Interviewer: The target is the bacterial nucleoid-associated protein KDD61_05280.

Target sequence: MKGMGGGMQQMMRQANQMQNKMKKLQEELAQTEFEGSAGGGAVTVKVTGANVVASITISPDVFSDGDAEILQDLVLAATNDALKTAKTTSDAEMSKITGGLGGLGLF

Starting minibinder: SSEEVAKEAYELAEEVYQVGKTILEIAKKYGVNVKVAKQILEIATNFKGQVIKDVKEAETLEELEEILEGVKKMLEIVKNIKEKVEREV

Co-folded model of the target and the binder:
């Protein structure tokens, strides 16, 4: 084959399609909030798919009981729970990109 | 010259392959996008092989320049994918 052949063009098209789907998914996940909680709902945390903490909600009951170390532990647990949910969802959605690109056959 | 264009095409095709390897290394390190990264490395590897074949079969400087332009475009694509994988860390 002489010059830039169809094989090169097809591989470039496949890589570009994957890039575009990754870009769209990452933009969608950045707008999605994921919730985590600890202490039976005493603390809830929302994070985005871009790993930004959007909100922290603390029950007045936990706050009025006044143990700073317990509250700190609950916030950490709720935040890590939210981040785990976001990561699990993001990984599952990203893995669909290779299955959804059925035209990625190579010569 | 034809030799200079061919050499650049080979060098940039090697870079495409190396970027694909880096994408997989990052994906494995952070445990995300591994299936995507494996597929990109396969594409990058096959692309490098195709560039080598196409350069050897090229008969004119114009054909070599077309191959080089294609390699530059693929390099941009894989670098953009690398950036998106890195953004998730």

Designer: All structures and outcomes here come from comparing computed predictions of the interface, not from measurement.

Interviewer: Does Asp54→Ile give the binder better predicted affinity than it starts with?

Designer: No, far poorer. Asp54, in binder helix 2, rests against target Met8, and with isoleucine the binder has no reliable placement. A greasy neighbor evidently isn't enough to make a greasy side chain fit.

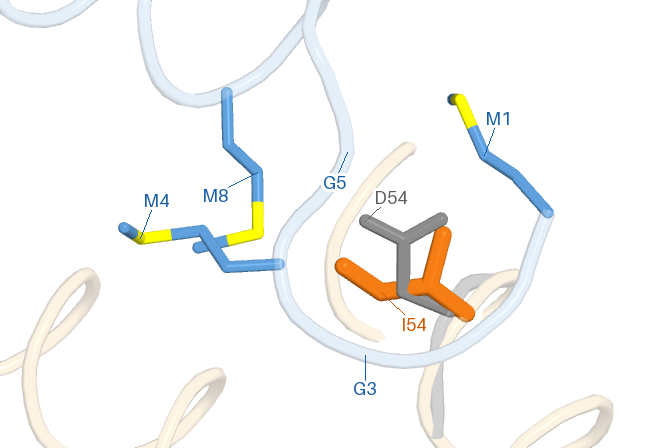
Asp54→Ile is overlaid on the earlier pose near target Gly5 and Met8, with the old side chain gray, the new one orange and target residues blue. Throughout, dashed lines are the polar contacts of just the one model drawn; a bond that most other predictions lack is treated as absent in the text.

Interviewer: If we introduce Gln39→Glu and Lys84→Leu, should we expect improvement?

Designer: No, expect a decline. Binder Gln39 touches target Met18 and Thr98, while Lys84 meets target Met22 and Lys23 and has a backbone hydrogen bond with Gln26. The variant's pose is uncertain, and neither substitution can be blamed alone.

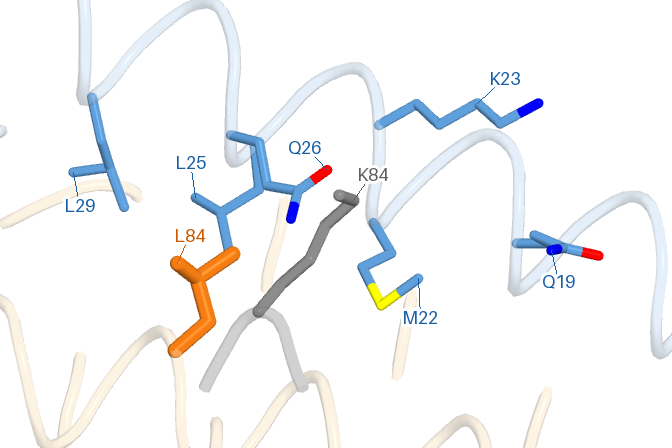
Lys84→Leu is shown near target Gln19, Met22, Lys23 and Gln26.

Interviewer: I'm curious whether Gly31→Arg with Glu88→His leaves the target bound more firmly in the prediction.

Designer: No, it is predicted to hold far less firmly. The binder's loop Gly31 grazes target Lys87 and Asp91, and Glu88 hydrogen-bonds to target Gln26. Crowding the loop or disturbing that bond could hurt, but there is no dependable pose to tell us.

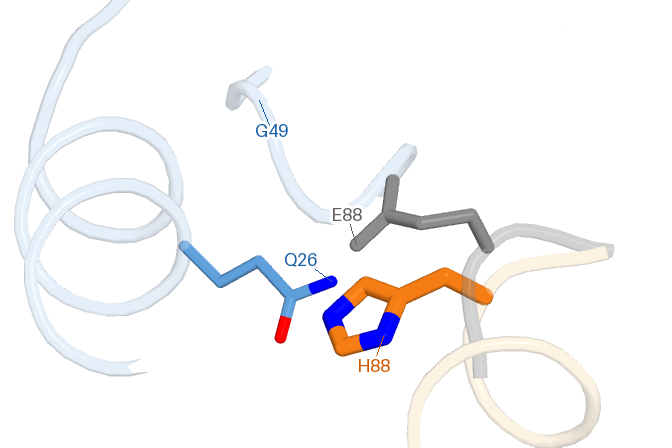
Glu88→His is overlaid on the earlier pose beside target Gln26.

Interviewer: Does Phe47→Met give better predicted affinity than the incumbent, still the starting design?

Designer: No, far poorer. The binder's ring lies against target Met8, Met11 and Met12, and without it no convincing complex emerges. Those flexible methionines probably need a broad, rigid surface that another methionine cannot supply.

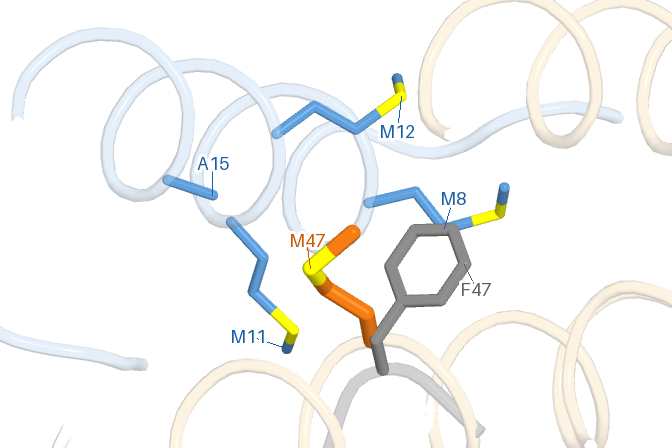
Phe47→Met is overlaid on the earlier pose among target Met8, Met11 and Met12.

Interviewer: Should we expect Val85→Ile to improve the binder?

Designer: No, expect no meaningful change. The extra carbon turns a glancing contact with target Met22 into real packing, but the binder also shifts, with no net benefit.

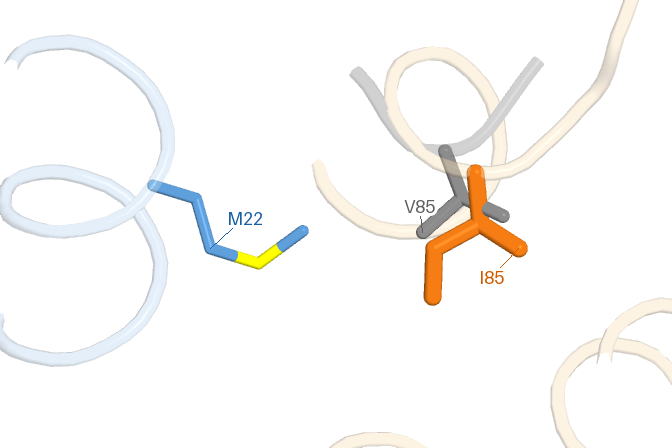
Val85→Ile is shown beside target Met22.

Interviewer: Is the target predicted to be held more firmly with Asn33→Asp and Gln39→Ala?

Designer: Yes, more firmly, and both carry forward in a new incumbent. In the binder's loop, Asp33 settles against target Met94, which asparagine only brushes. In helix 2, Ala39 largely withdraws from target Met18 and Thr98. Alanine may favor the helix, or aspartate may seat the loop better, but their effects aren't separated.

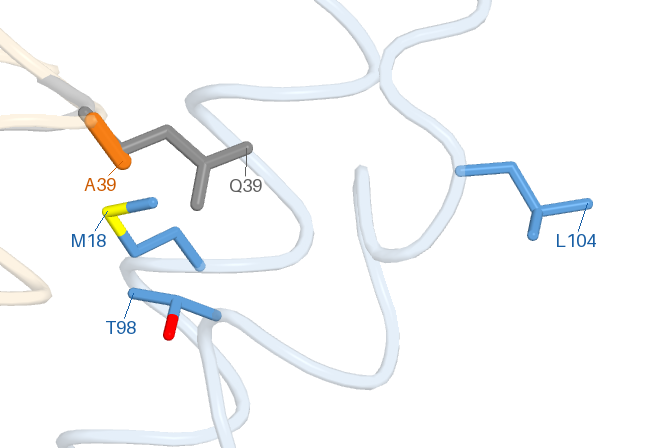
Gln39→Ala is shown near target Met18 and Thr98.

Interviewer: Do Val51→Tyr and Ile67→Gln give better predicted affinity than this new incumbent has?

Designer: No, poorer. Tyr51 keeps valine's contact with target Met8, but Gln67 loses Met8 and retains only target Gly3. Binder Glu63 also lets go of Gly3. Reduced nonpolar cover for Met8 is a plausible cause, though tyrosine's bulk could contribute.

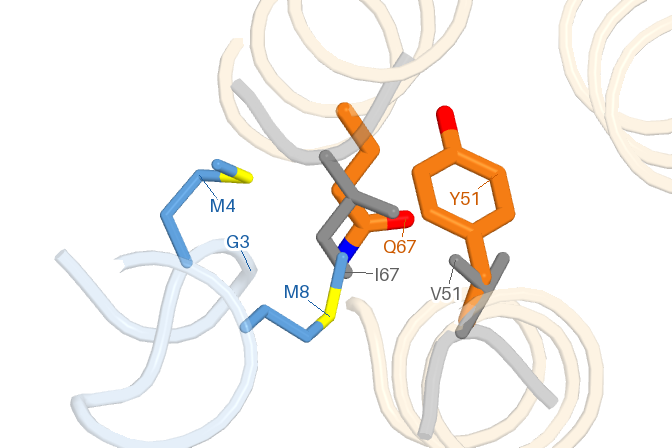
Val51→Tyr and Ile67→Gln are shown with target Gly3, Met4 and Met8.

Interviewer: If we introduce Gly70→Val, should we expect a gain?

Designer: No, expect a steep decline. Gly70, in binder helix 3, lies just within reach of target Met4, Met8 and Met12. Valine presses on Met8, but the pose moves: binder Phe47 loses target Met12, and Glu63 loses target Lys2 and Gly3. Glycine seems to leave room that the target needs.

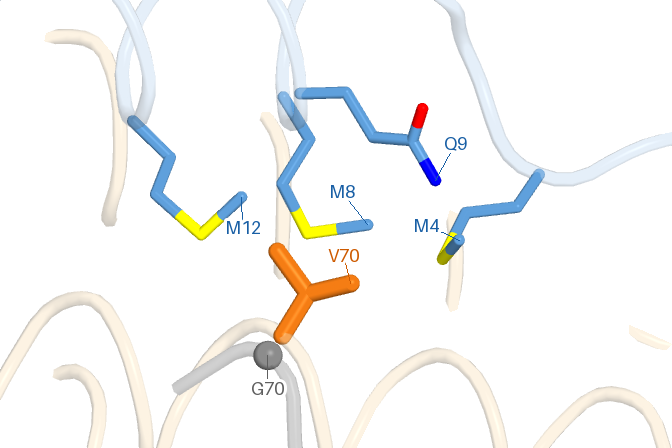
Gly70→Val is shown among target Met4, Met8 and Met12.

Interviewer: I wonder whether Ile81→Gln tightens the modelled grip.

Designer: No, the predicted grip is much weaker. Isoleucine spans target Met18, Gln19 and Met22, and glutamine drops Met18. Binder Lys73, Asn80 and Lys84 also lose target Met12, Gln19 and Met22, respectively. A polar amide among methionines appears to loosen much of helix 3.

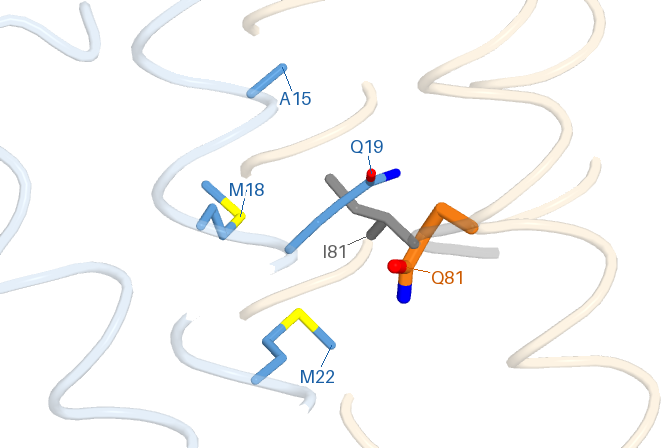
Ile81→Gln is shown with target Met18, Gln19 and Met22.

Interviewer: Does Asn46→Lys raise predicted affinity?

Designer: No, it stays about equal. Asparagine skims target Met11, while the longer lysine lies against it and reaches target Phe107. The added contact brings no clear gain, so Asn46 stays.

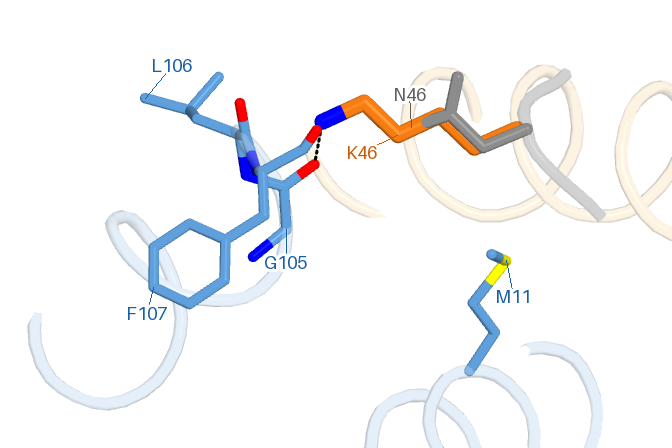
Asn46→Lys is shown near target Met11 and Phe107.

Interviewer: Would you expect improvement from Lys38→Glu?

Designer: No, expect little difference. Neither side chain makes lasting contact with the target, which probably explains why reversing this charge in helix 2 is tolerated.

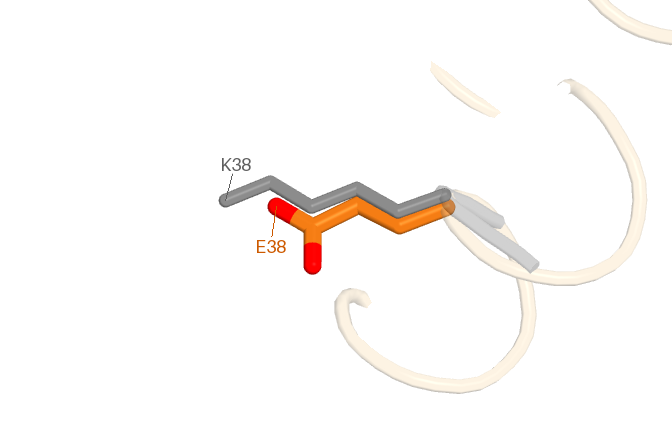
Lys38→Glu is shown with no target residue close enough to draw.

Interviewer: Do Asn80→Leu and Lys84→Thr leave the target more firmly bound in the prediction?

Designer: No, about as firmly. Binder position 80 touches target Gln19 either way. Thr84 keeps target Met22 and the backbone hydrogen bond with Gln26, and adds a hydrogen bond to Gln19, but stops packing against Lys23 and Gln26. The gains and losses may cancel.

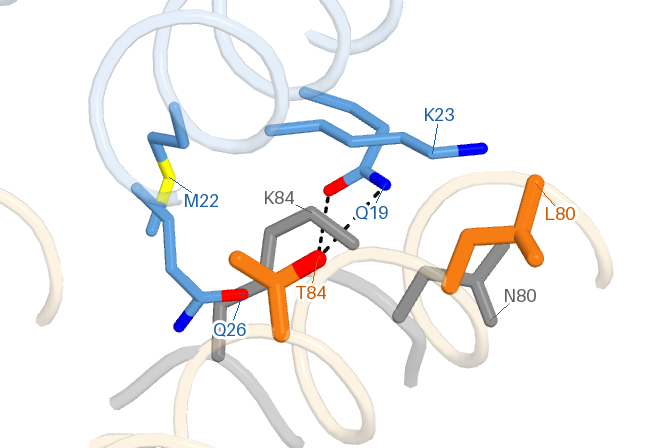
Asn80→Leu and Lys84→Thr are shown along target Gln19, Met22, Lys23 and Gln26.

Interviewer: Does Ile43→Tyr beat the incumbent's predicted affinity?

Designer: No, it falls far short. Tyrosine keeps isoleucine's contact with target Met11, hydrogen-bonds to its backbone and reaches target Ala15, Leu101 and Phe107. Binder Ile77 also gains target Gln19. However, binder Val36 loses target Met18 and Met22, and Asp33 loses target Met94. Fitting the ring in apparently costs more valuable packing elsewhere.

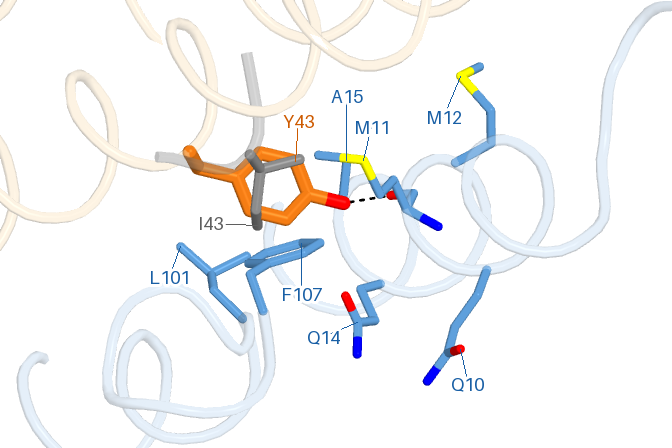
Ile43→Tyr is shown with target Met11, Ala15, Leu101 and Phe107.

Interviewer: If we combine Asp54→Thr and Met74→Ile, should the binder improve?

Designer: No, expect a large decline. In the incumbent, Asp54 touches target Met8 and hydrogen-bonds to the backbone of target Gly5, while Met74 covers target Met12 and Ala15. The variant cannot be placed reliably. Both new side chains branch close to the backbone, which can strain a helix, but either could be responsible.

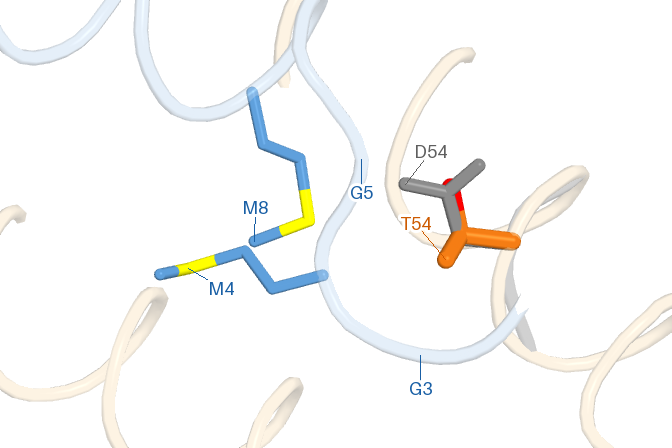
Asp54→Thr is overlaid on the earlier pose near target Gly5 and Met8.

Interviewer: I'm curious whether Lys84→His makes for firmer predicted binding.

Designer: No, it is about as firm. Histidine keeps target Met22 and hydrogen-bonds to Gln26, but gives up Lys23. Binder Glu88 loses its own bond to Gln26, while Glu63 picks up target Met1 and the backbone of Lys2. It looks like an even trade.

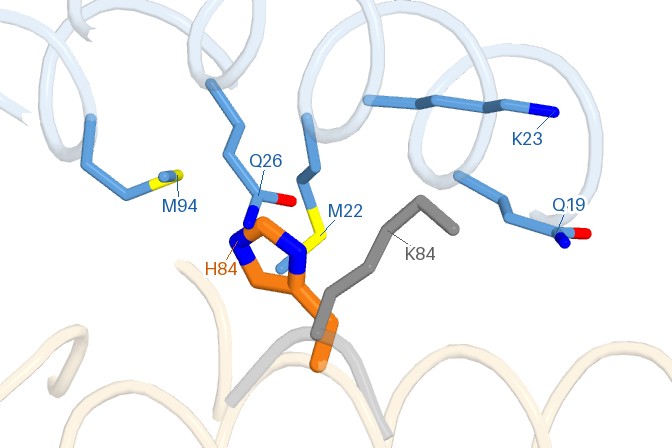
Lys84→His is shown near target Met22, Lys23 and Gln26.

Interviewer: Do Asp54→Asn and Arg87→Gln give better computed affinity?

Designer: No, about equal. Asn54 preserves both the hydrogen bond to target Gly5 and the contact with Met8, suggesting that the negative charge is dispensable. Binder position 87 only grazes target Gln26 in either form.

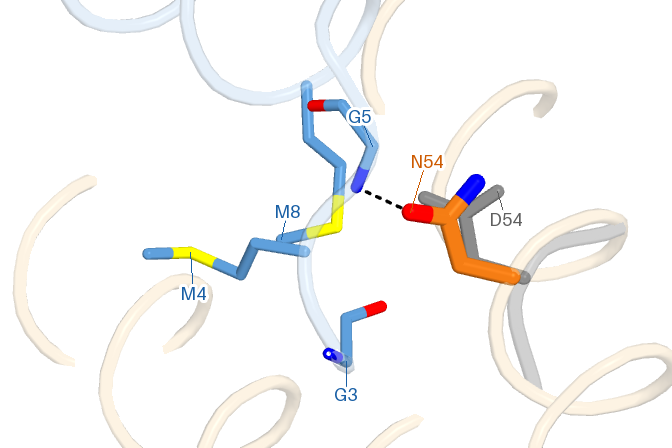
Asp54→Asn is shown beside target Gly5 and Met8.

Interviewer: Should we expect a better binder from Ile40→Val with Asp54→Glu?

Designer: No, expect much the same. Val40 sits more closely against target Met18 than isoleucine does, and Glu54 retains target Met8 and the bond to Gly5. Position 54 seems to accept several polar side chains, provided they reach that backbone.

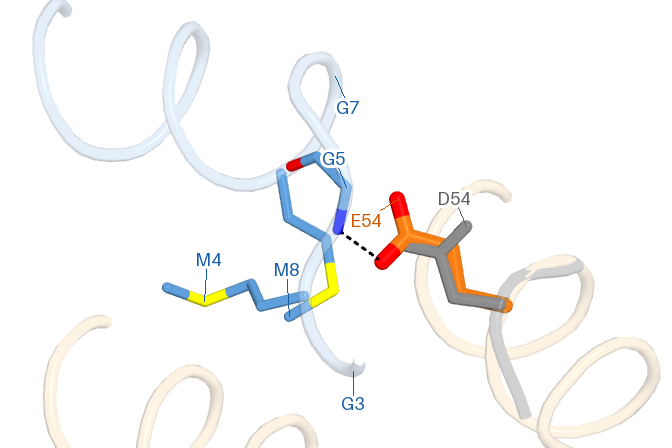
Asp54→Glu is shown near target Gly5, Gly7 and Met8.

Interviewer: Would Phe47→Asn with Ile81→Leu hold the target more firmly in the prediction?

Designer: No, far less firmly. Asn47 loses target Met12 and scarcely reaches Met8 and Met11. Leu81 keeps target Met18 and Gln19 but loses Met22. Other contacts rearrange, with binder Val51 and Asp54 both leaving target Met8. I suspect the missing ring, given Phe47→Met, though leucine may share the blame.

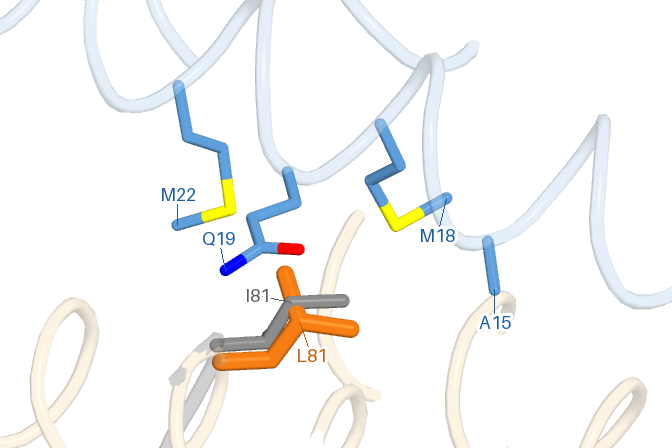
Ile81→Leu is shown with target Met18, Gln19 and Met22.

Interviewer: Does Lys84→Leu alone give better predicted affinity than the incumbent has?

Designer: Yes, better, and it is kept. Leucine retains target Met22, Lys23 and Gln26, including the backbone hydrogen bond, and adds packing against Gln19. Binder Glu88 also closes in on Gln26. A compact nonpolar side chain seems to cover this stretch of target helix more fully than lysine, threonine or histidine. The earlier decline alongside Gln39→Glu may therefore reflect the glutamate, although that trial has a different background.

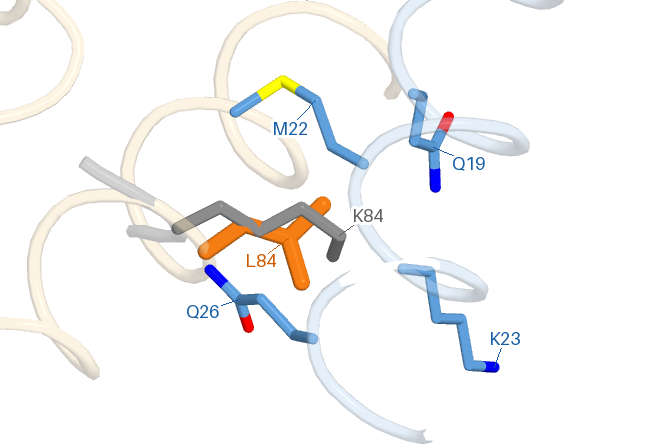
Lys84→Leu is shown against target Gln19, Met22, Lys23 and Gln26.

Interviewer: Which design ranks highest overall?

Designer: The one carrying Asn33→Asp, Gln39→Ala and Lys84→Leu. It is predicted to bind far better than the start, with a confidently modelled interface.

Final sequence: SSEEVAKEAYELAEEVYQVGKTILEIAKKYGVDVKVAKAILEIATNFKGQVIKDVKEAETLEELEEILEGVKKMLEIVKNIKELVEREV

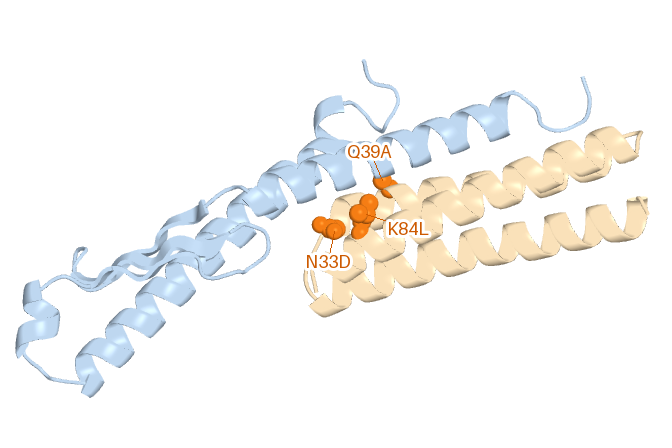
The final complex shows the target in pale blue and the binder in pale orange, with Asp33, Ala39 and Leu84 as orange spheres.

Interviewer: What does this target want from a binder?

Designer: The predictions favor a nonpolar face on helices 2 and 3 that follows the target's methionines. That means aromatic Phe47 against target Met8, Met11 and Met12, flanked by Ile43, Val51, Ile67 and Met74, with Gly70 leaving space. Farther along, binder Val36, Ile81 and Leu84 cover the target around Met18 and Met22. Position 54 favors aspartate, asparagine or glutamate near the target's Gly5 backbone, and binder Asp33 and Ala39 are favored as a pair.

The predictions argue against removing the ring at 47, putting isoleucine at 54 or glutamine at 81, and adding bulk at 43 or 70, where new local contacts come at the expense of the wider interface.